Helix, loop and acid: fitting a small binder to a DinB family protein

The surface that the binder covers on its target, a DinB family protein, is built from helices and the loops beside them. The helices contribute W55, H56, G59, M62, Y63, E66 and I67, then D80, E103, A107 and Q111, and finally P134 and E135. The loops contribute a stretch from G71 to D76, a second around D87, M89 and G90, and the segment P131, V132 and A133. Greasy side chains such as M62, I67, L73 and M89 thus lie close to many acids, among them E66, D76, D80, D87 and E135. The binder is a 68-residue minibinder. Every structure and every outcome described here is computed, and none has been measured.

The target sequence is: MNTTVEVGADVEKATLTAYLQEQRAAVLAIVEGLDEAALRTPVVPSGWSPIGLIWHLGGAEMYWFEIVLAGELPEDEEQDEPDDAPDDMGSGTGFRTDEPIAEVLEAYRAQCRKSDEVLASVPLDAAPCGPVAPEHVELATSVRTIVLHMIEETARHAGHLDVARELLDGRTGLGPR

The starting design is: RRFRRFDRREVLILVLRQALADDPERFELGRRVIDDPEAYAEIIAVMRRPPRRPEDRRRRILELLERR

Predicted starting complex, target first:
């Protein structure tokens, strides 16, 4: 591998990572200052709340980087599953959570740090090592396509949070760009 | 506090769906077999160090199911 090609690939990965990090930061900045009641308020008839959307984004980080890309298993859980969870939408969480606000936010940050560790260890052209749902196969062709998808998904949901913030307290926030 | 978005059973079902997408009968067999603690542990072992190629992963999963 010549130095020019290696340098170009490193610059591309750093650029994609910076875009993703900016969107993650926007998600957190947009909800800053909302109290717990606001964070849990469903803002549309389908029932998602700002904190529930962040919970969903943490699941997407885990799914795409930890499970699909790295092939790692989540920690073993001793939960019984006597009945199906009421929210079995793709990510397995829907846009709801009863977890404490501070724990959801810290879990999101921790999951993003785990995603960054995974990304640091693989080249952008590498193929994912883990399982992928059939409907996601065309997105999961390389590390690059997974990162692009997560930039897209996080930015789209940051836009949802912008609308939610305005509906909740009138603030027209600008997330980091 | 543990962060839990997916449990291991959900991930193993995803593994089976991908590996056996073209074989519904084998997929249903696999879904039943993962309730066996030994089969569960063996599938987890495959997922700790998965084969890089999907066809190799499918072959490993099928071999585990054949022993059951």
């Amino acid at each position: 591998m010549n130095t020019t090609v290696e340098v170009g690939a490193d610059v591309e990965k750093a650029t994609l990572t910076a875009y993703l990090q900016e969107q993650r930061a926007a998600v957190l900045a947009i909800v800053e200052g909302l109290d717990e009641a606001a964070l849990r308020t469903p803002v549309v008839p389908s029932g998602w709340s700002p904190i529930g959307l962040i919970w969903h984004l943490g699941g997407a980080e885990m799914y795409w980087f930890e499970i699909v890309l790295a092939g790692e298993l989540p920690e073993d859980e001793e939960q019984d599953e006597p009945d199906d969870a009421p929210d079995d939408m793709g990510s397995g969480t829907g846009f709801r959570t009863d977890e404490p606000i501070a724990e959801v936010l810290e879990a999101y940050r921790a999951q993003c740090r785990k995603s960054d560790e995974v990304l640091a260890s693989v080249p952008l052209d590498a193929a994912p090592c883990g399982p992928v749902a059939p409907e996601h196969v065309e997105l999961a062709t390389s590390v690059r396509t997974i990162v692009l998808h997560m930039i897209e998904e996080t930015a789209r949901h940051a836009g949802h949070l912008d609308v939610a913030r305005e509906l909740l307290d009138g603030r027209t926030g600008l997330g980091p760009r | 506090r543990r962060f839990r978005r997916f449990d291991r059973r959900e991930v193993l079902i995803l593994v089976l769906r991908q590996a056996l997408a073209d074989d519904p009968e084998r997929f249903e067999l696999g879904r039943r077999v993962i309730d066996d603690p030994e089969a569960y542990a063996e599938i987890i072992a495959v997922m700790r160090r998965p084969p890089r190629r999907p066809e190799d992963r499918r072959r490993r999963i099928l071999e585990l199911l054949e022993r059951r």

This starting design is the first template, the design on which each substitution is made until another replaces it. The model gives it no confident pose, so the contacts of its residues cannot be stated at the outset.

The first step is F6W, in the loop that precedes helix 1 of the binder. What F6 touches is not yet known. The exchange keeps a large aromatic side chain and is predicted to leave binding about the same, so the template stays as it is. W6 has no confident placement either, and the likely reading is that one bulky aromatic stands in for another.

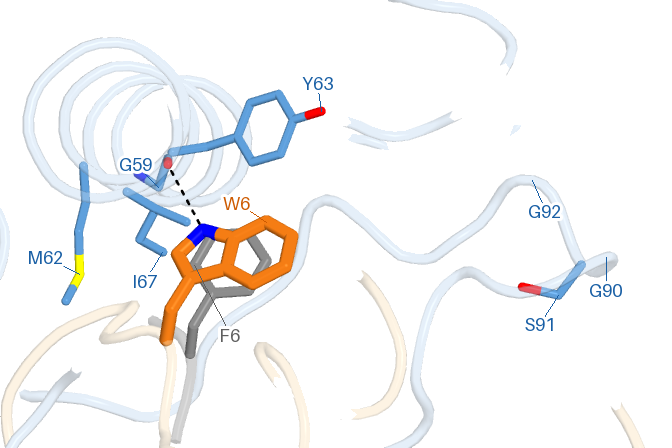
F6W, with the old side chain in gray, the new one in orange and target residues including G59, M62, Y63 and I67 in blue. Only one of the repeated predictions is pictured each time, with dashes for its possible hydrogen bonds; the discussion ignores those that don't recur across predictions.

The next substitution is L14N, in the middle of helix 1, again without a reliable contact for the old leucine. It is predicted to diminish binding, and the template is kept. No confident pose appears for N14. Asparagine is polar where leucine is greasy, which may be the cost if this position faces a nonpolar surface.

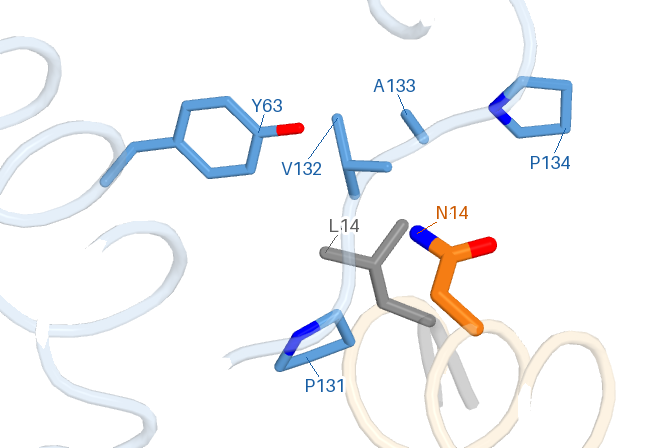
L14N, shown with target residues Y63, P131, V132, A133 and P134.

Two substitutions in helix 1 then come together, R8F near its start and L14Y further along. Neither old residue has a contact that can be named. The pair is predicted to diminish binding and is not carried forward. The new pose is no more certain, so the loss cannot be divided between a missing positive charge at position 8 and a bulkier, partly polar ring at position 14.

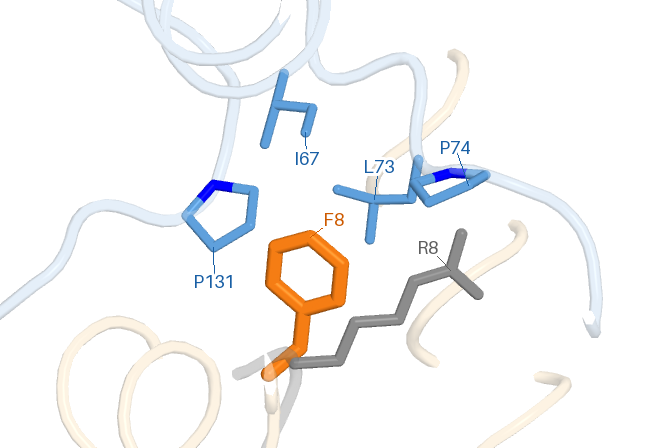
R8F, with the old binder laid onto the new pose, near target residues I67, L73, P74 and P131.

In the following step L14A shortens the side chain in helix 1, while M47W enlarges one in helix 3. The contacts of L14 and M47 remain unresolved. Weaker binding is predicted for the pair, and the template does not change. With no confident pose for A14 or W47, a plausible reason is that alanine offers less greasy surface than leucine, though the tryptophan may share the blame.

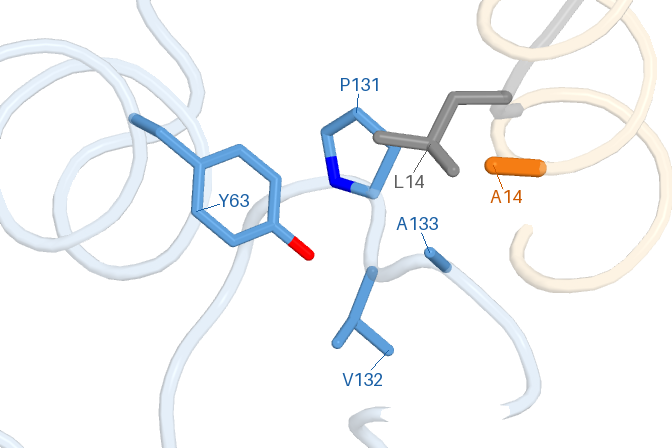
L14A, with target residues Y63, P131, V132 and A133 drawn.

R8H and L14P are tried together next, both in helix 1 and both replacing residues whose contacts are still unknown. This combination, too, is predicted to diminish binding, so the template stands. The new residues have no confident placement. Proline is poorly suited to the middle of a helix, which probably contributes, but R8H is not tested apart from it.

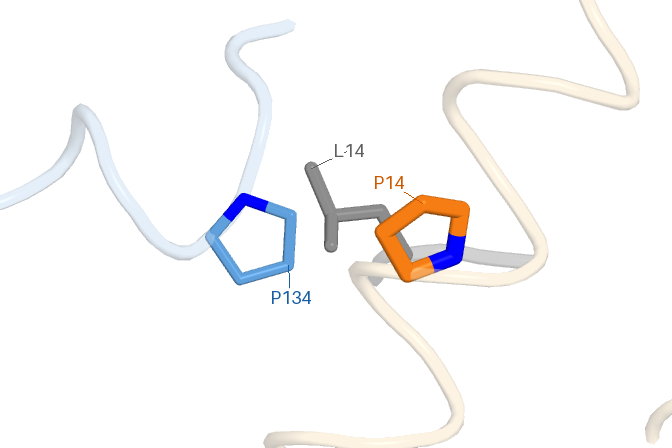
L14P, with the old binder laid onto the new pose, beside target residue P134.

The next pair is R4S in the first loop and R9D in helix 1. No contact can be assigned to either arginine at this stage. The model expects the two changes to diminish binding, and they are dropped. There is still no confident pose to inspect. Together they remove two positive charges and add a negative one, which likely suits an acid-rich surface poorly.

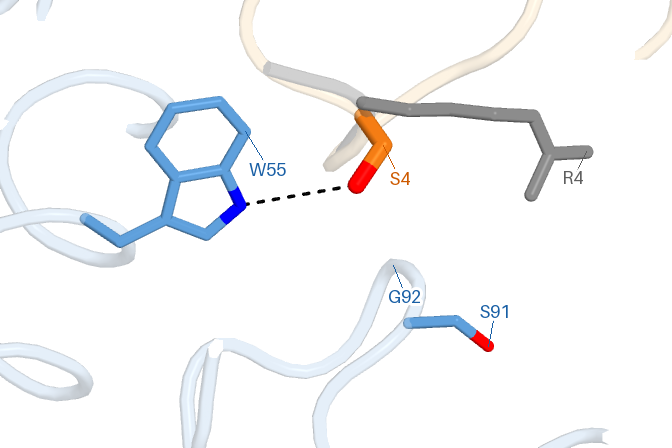
R4S, with the old binder laid onto the new pose, near target residues W55, S91 and G92.

R5G, in the first loop, is then combined with M47R in helix 3, again from residues without known contacts. Predicted binding diminishes and the template is retained. Neither G5 nor R47 is placed with confidence. Glycine gives up the whole arginine side chain, and M47R puts a charge in place of a greasy residue; either could be costly.

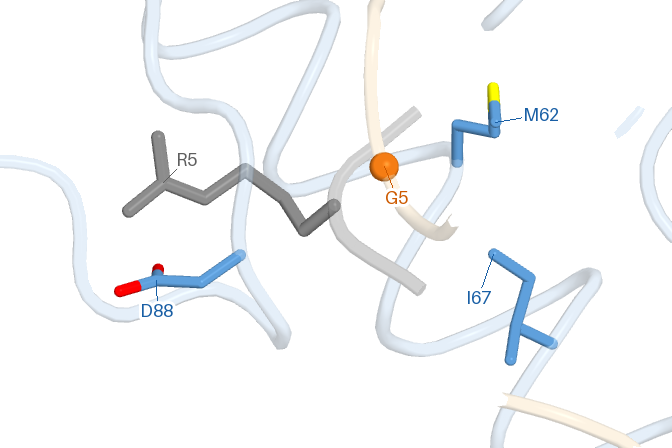
R5G, with the old binder laid onto the new pose, near target residues M62, I67 and D88.

A single substitution follows, R17F in helix 1, where the partners of R17 are equally unresolved. It is predicted to diminish binding, and the arginine stays in the template. The pose of F17 is not confident. Since this change stands alone, the loss belongs to it, and the lost positive charge is a reasonable explanation near an acid such as E135.

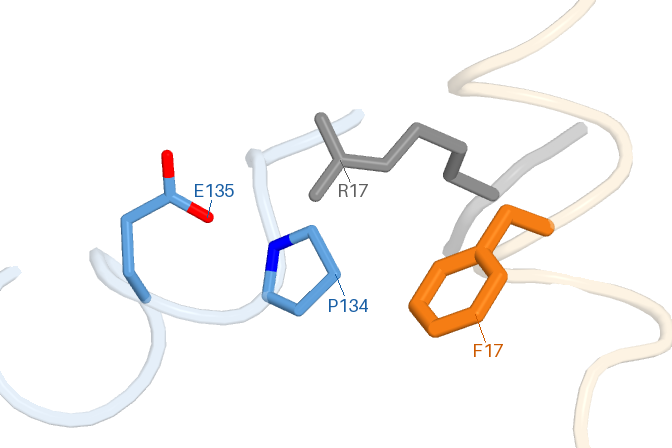
R17F, with target residues P134 and E135 drawn.

The next step is Y40R, in helix 3, at a tyrosine whose contacts cannot be read from the template. The substitution is predicted to boost binding strongly, and the design carrying R40 becomes the new template. It also comes with a confident pose, in which R40 forms a salt bridge with the target's D76. Tyrosine has no charge to offer this acid, so the new ionic contact is a likely part of the gain.

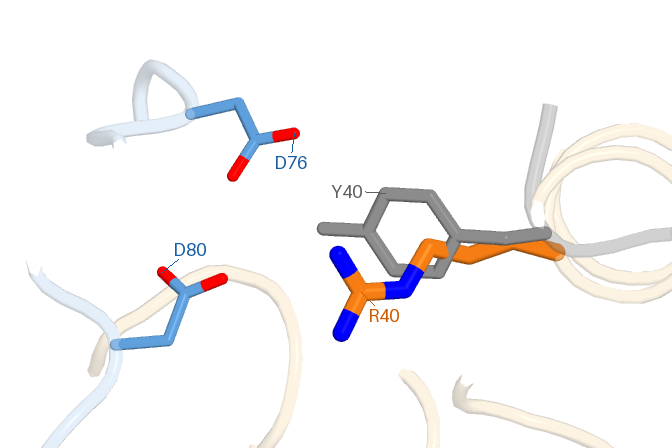
Y40R, with target residues D76 and D80 drawn.

With contacts now visible, L14E returns to the middle of helix 1. In the template, L14 lies against Y63, P131, V132 and A133. Glutamate here is predicted to diminish binding strongly, and the template keeps its leucine. The confident pose is lost, so no new contact can be named. A negative charge among mostly nonpolar neighbors is a probable cause.

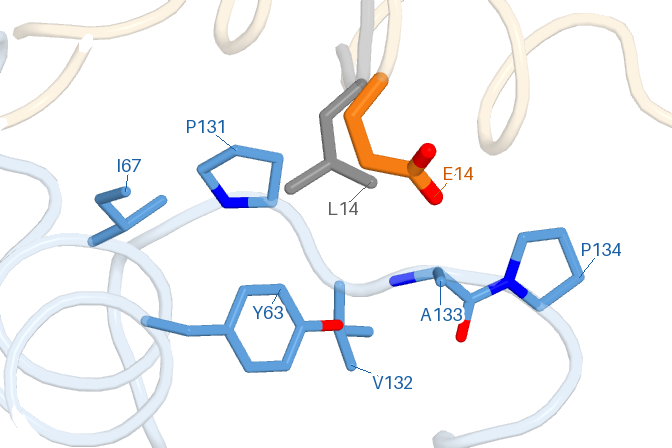
L14E, laid onto the pose of the earlier design, with target residues including Y63, I67, P131, V132 and A133.

L14K is next paired with Q18I, one turn further along the same helix. L14 has the contacts just described, and Q18 rests on P131. The two are predicted to weaken binding greatly, and neither is kept. Once more no confident pose remains. Lysine, like glutamate, brings a charge to a greasy site, which may explain much of the loss, but the share due to I18 is unknown.

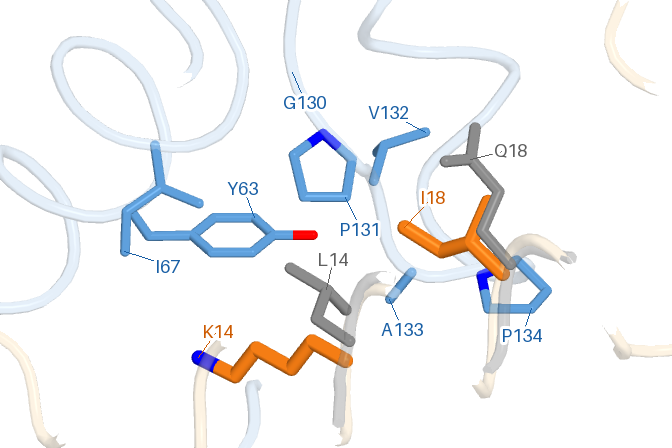
L14K and Q18I, laid onto the pose of the earlier design, with target residues including Y63, P131, V132, A133 and P134.

Q18I then appears with R48H, in helix 3. Q18 sits against P131, while R48 makes only slight contact with L73. A strong drop in predicted binding follows, and the template is unchanged. The model gives no confident pose for I18 or H48. The modest contacts of the old residues do not explain so large a loss, and the two changes cannot be separated.

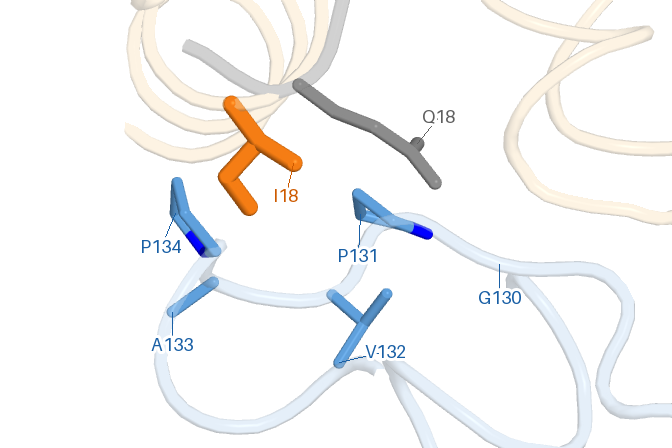
Q18I, with target residues G130, P131, V132, A133 and P134 drawn.

The following step joins R2K in the first loop to I44W in helix 3. R2 only grazes E77, and I44 packs against L73. The pair is predicted to diminish binding and goes no further. W44 keeps L73, adds P74 and forms a hydrogen bond to the backbone of P74, while K2 just reaches A107. The pose shifts, however: F3 leaves E99 and V104 for G58, G59 and Q111, and R8 loses L73. The added tryptophan contacts probably fail to repay this rearrangement.

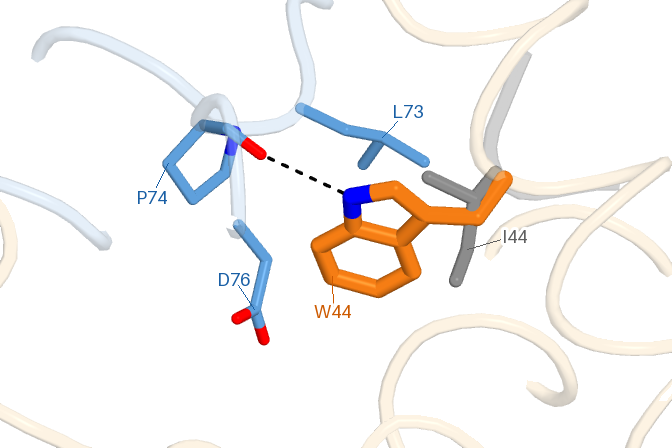
I44W, with the old binder laid onto the new pose, near target residues L73, P74 and D76.

R1N and D7G, both in the first loop, are made together. R1 has no steady contact with the target, and D7 makes a slight one with P74. Binding is predicted to improve, and both substitutions enter the template. N1 now brushes A107, while G7 lies lightly along P74, D76, E77, E78 and Q79. The pose shifts, with F3 trading E99 and V104 for G58, and W55 passing from R5 to R4. Removing the negative charge of D7 beside these acids may help, though the pair does not isolate it.

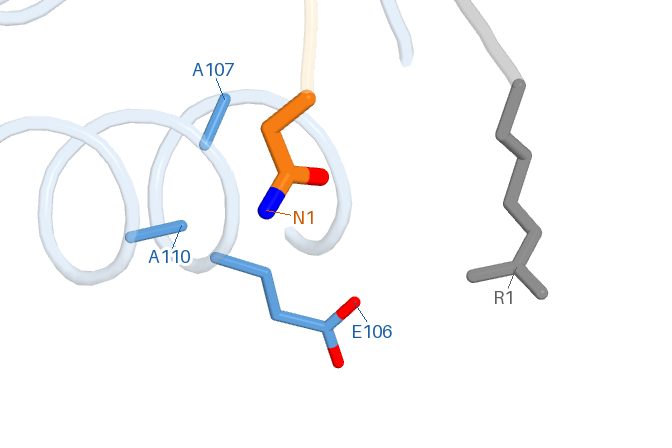
R1N, with the old binder laid onto the new pose, near target residues E106, A107 and A110.

The next pair is R4M in the first loop and M47F in helix 3. R4 packs against W55, and M47 against G71, L73 and P131. The combination is predicted to diminish binding, so the template remains. M4 moves to G58 and Q111, and F47 keeps its neighbors and adds E72. In the shifted pose R8 reaches D76, and R57 forms a hydrogen bond to the backbone of C129. These contacts do not account for the loss, though the missing charge of R4 may matter.

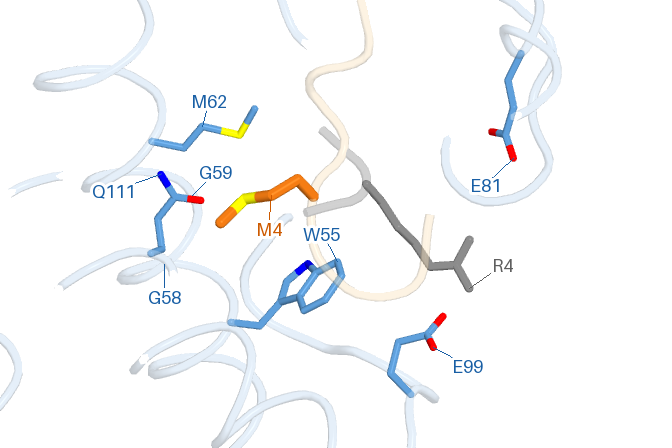
R4M, with target residues including W55, G58, M62, E99 and Q111.

F6Y, in the first loop, is now joined by E10D in helix 1. F6 packs against G59, M62, Y63, I67 and M89, and E10 against Q79. The model predicts a boost in binding, and the template takes up both. Y6 keeps G59, M62 and M89 but gives up Y63 and I67, and D10 comes near D87, a like charge. Elsewhere F3 exchanges G58 and A107 for E99 and E103, and R4 moves from W55 to M62. The local changes alone do not explain the gain; the resettled loop may.

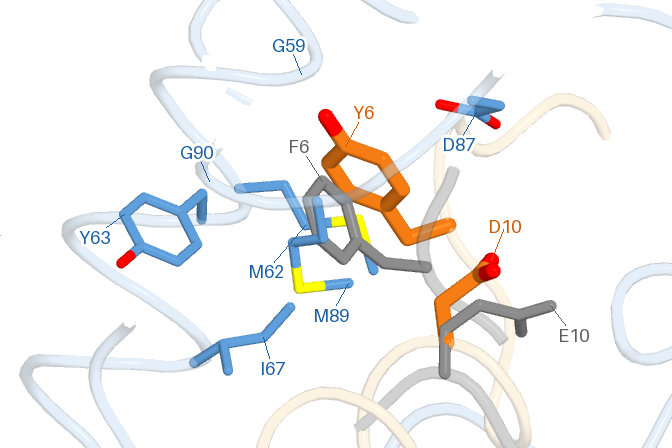
F6Y and E10D, with target residues including G59, M62, I67, D87 and M89.

Y6E then meets M47Q in helix 3. Y6 holds G59, M62 and M89, and M47 holds G71, L73 and P131. Together they are predicted to diminish binding strongly, and the template is left alone. E6 barely meets W55 and S91. Q47 forms a hydrogen bond to the backbone of G71 and keeps P131 but loses L73. The pose shifts: the backbone of N1 bonds to D76, R2 reaches E99, F3 swaps E99 and E103 for W55, and R5 leaves W55. A charge in place of an aromatic ring is a likely cause, but M47Q may contribute.

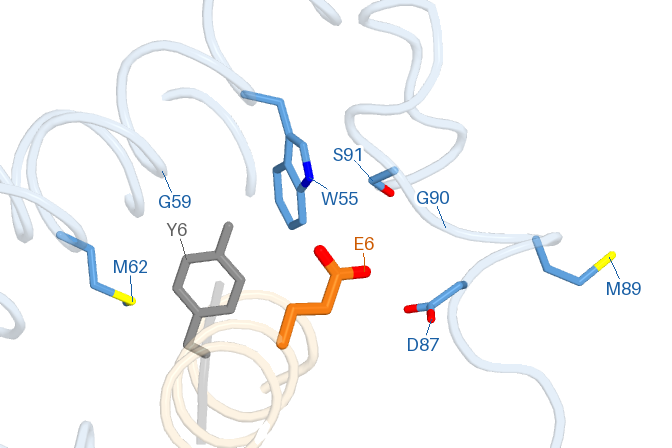
Y6E, with target residues including W55, G59, M62, D87 and M89.

The best design overall is therefore the template that carries R1N, D7G, F6Y, E10D and Y40R, and its binding is predicted to be far stronger than that of the starting design.

The final design is: NRFRRYGRRDVLILVLRQALADDPERFELGRRVIDDPEARAEIIAVMRRPPRRPEDRRRRILELLERR

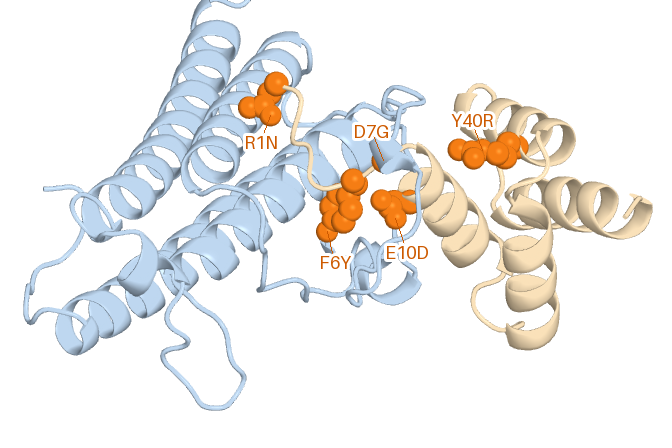
The whole final complex, with the target in pale blue, the binder in pale orange and the side chains that differ from the start as orange spheres.

In its confident predicted pose, this target asks for a greasy core ringed by positive charge. At the core, the predictions favor leucine at position 14, against Y63, P131, V132 and A133. Asparagine and glutamate each fail there alone, and alanine, tyrosine, proline and lysine fail in pairs. V11 supports it against I67, L73, P74 and M89. Position 6 favors a large aromatic, since phenylalanine, tyrosine and tryptophan are all tolerated, whereas glutamate falls in a pair. Methionine at 47 and isoleucine at 44 are best left in place, although their replacements are never tested alone.

Around this core, arginine meets the acids. R40 is the clearest case, tested alone; it pairs with D80 in the final pose. R17, whose loss alone is costly, pairs with E135 and bonds to the backbone of M89. R4 pairs with E66 and R5 with D87, and changes at 4, 5, 8 and 9 all accompany losses, but only in pairs. Q18 also looks worth keeping, with the same doubt. The predictions advise against charge at position 14, and probably at 6, and against giving up arginines that face acids. An added contact, as with I44W, is no assurance of a gain when the rest of the pose moves.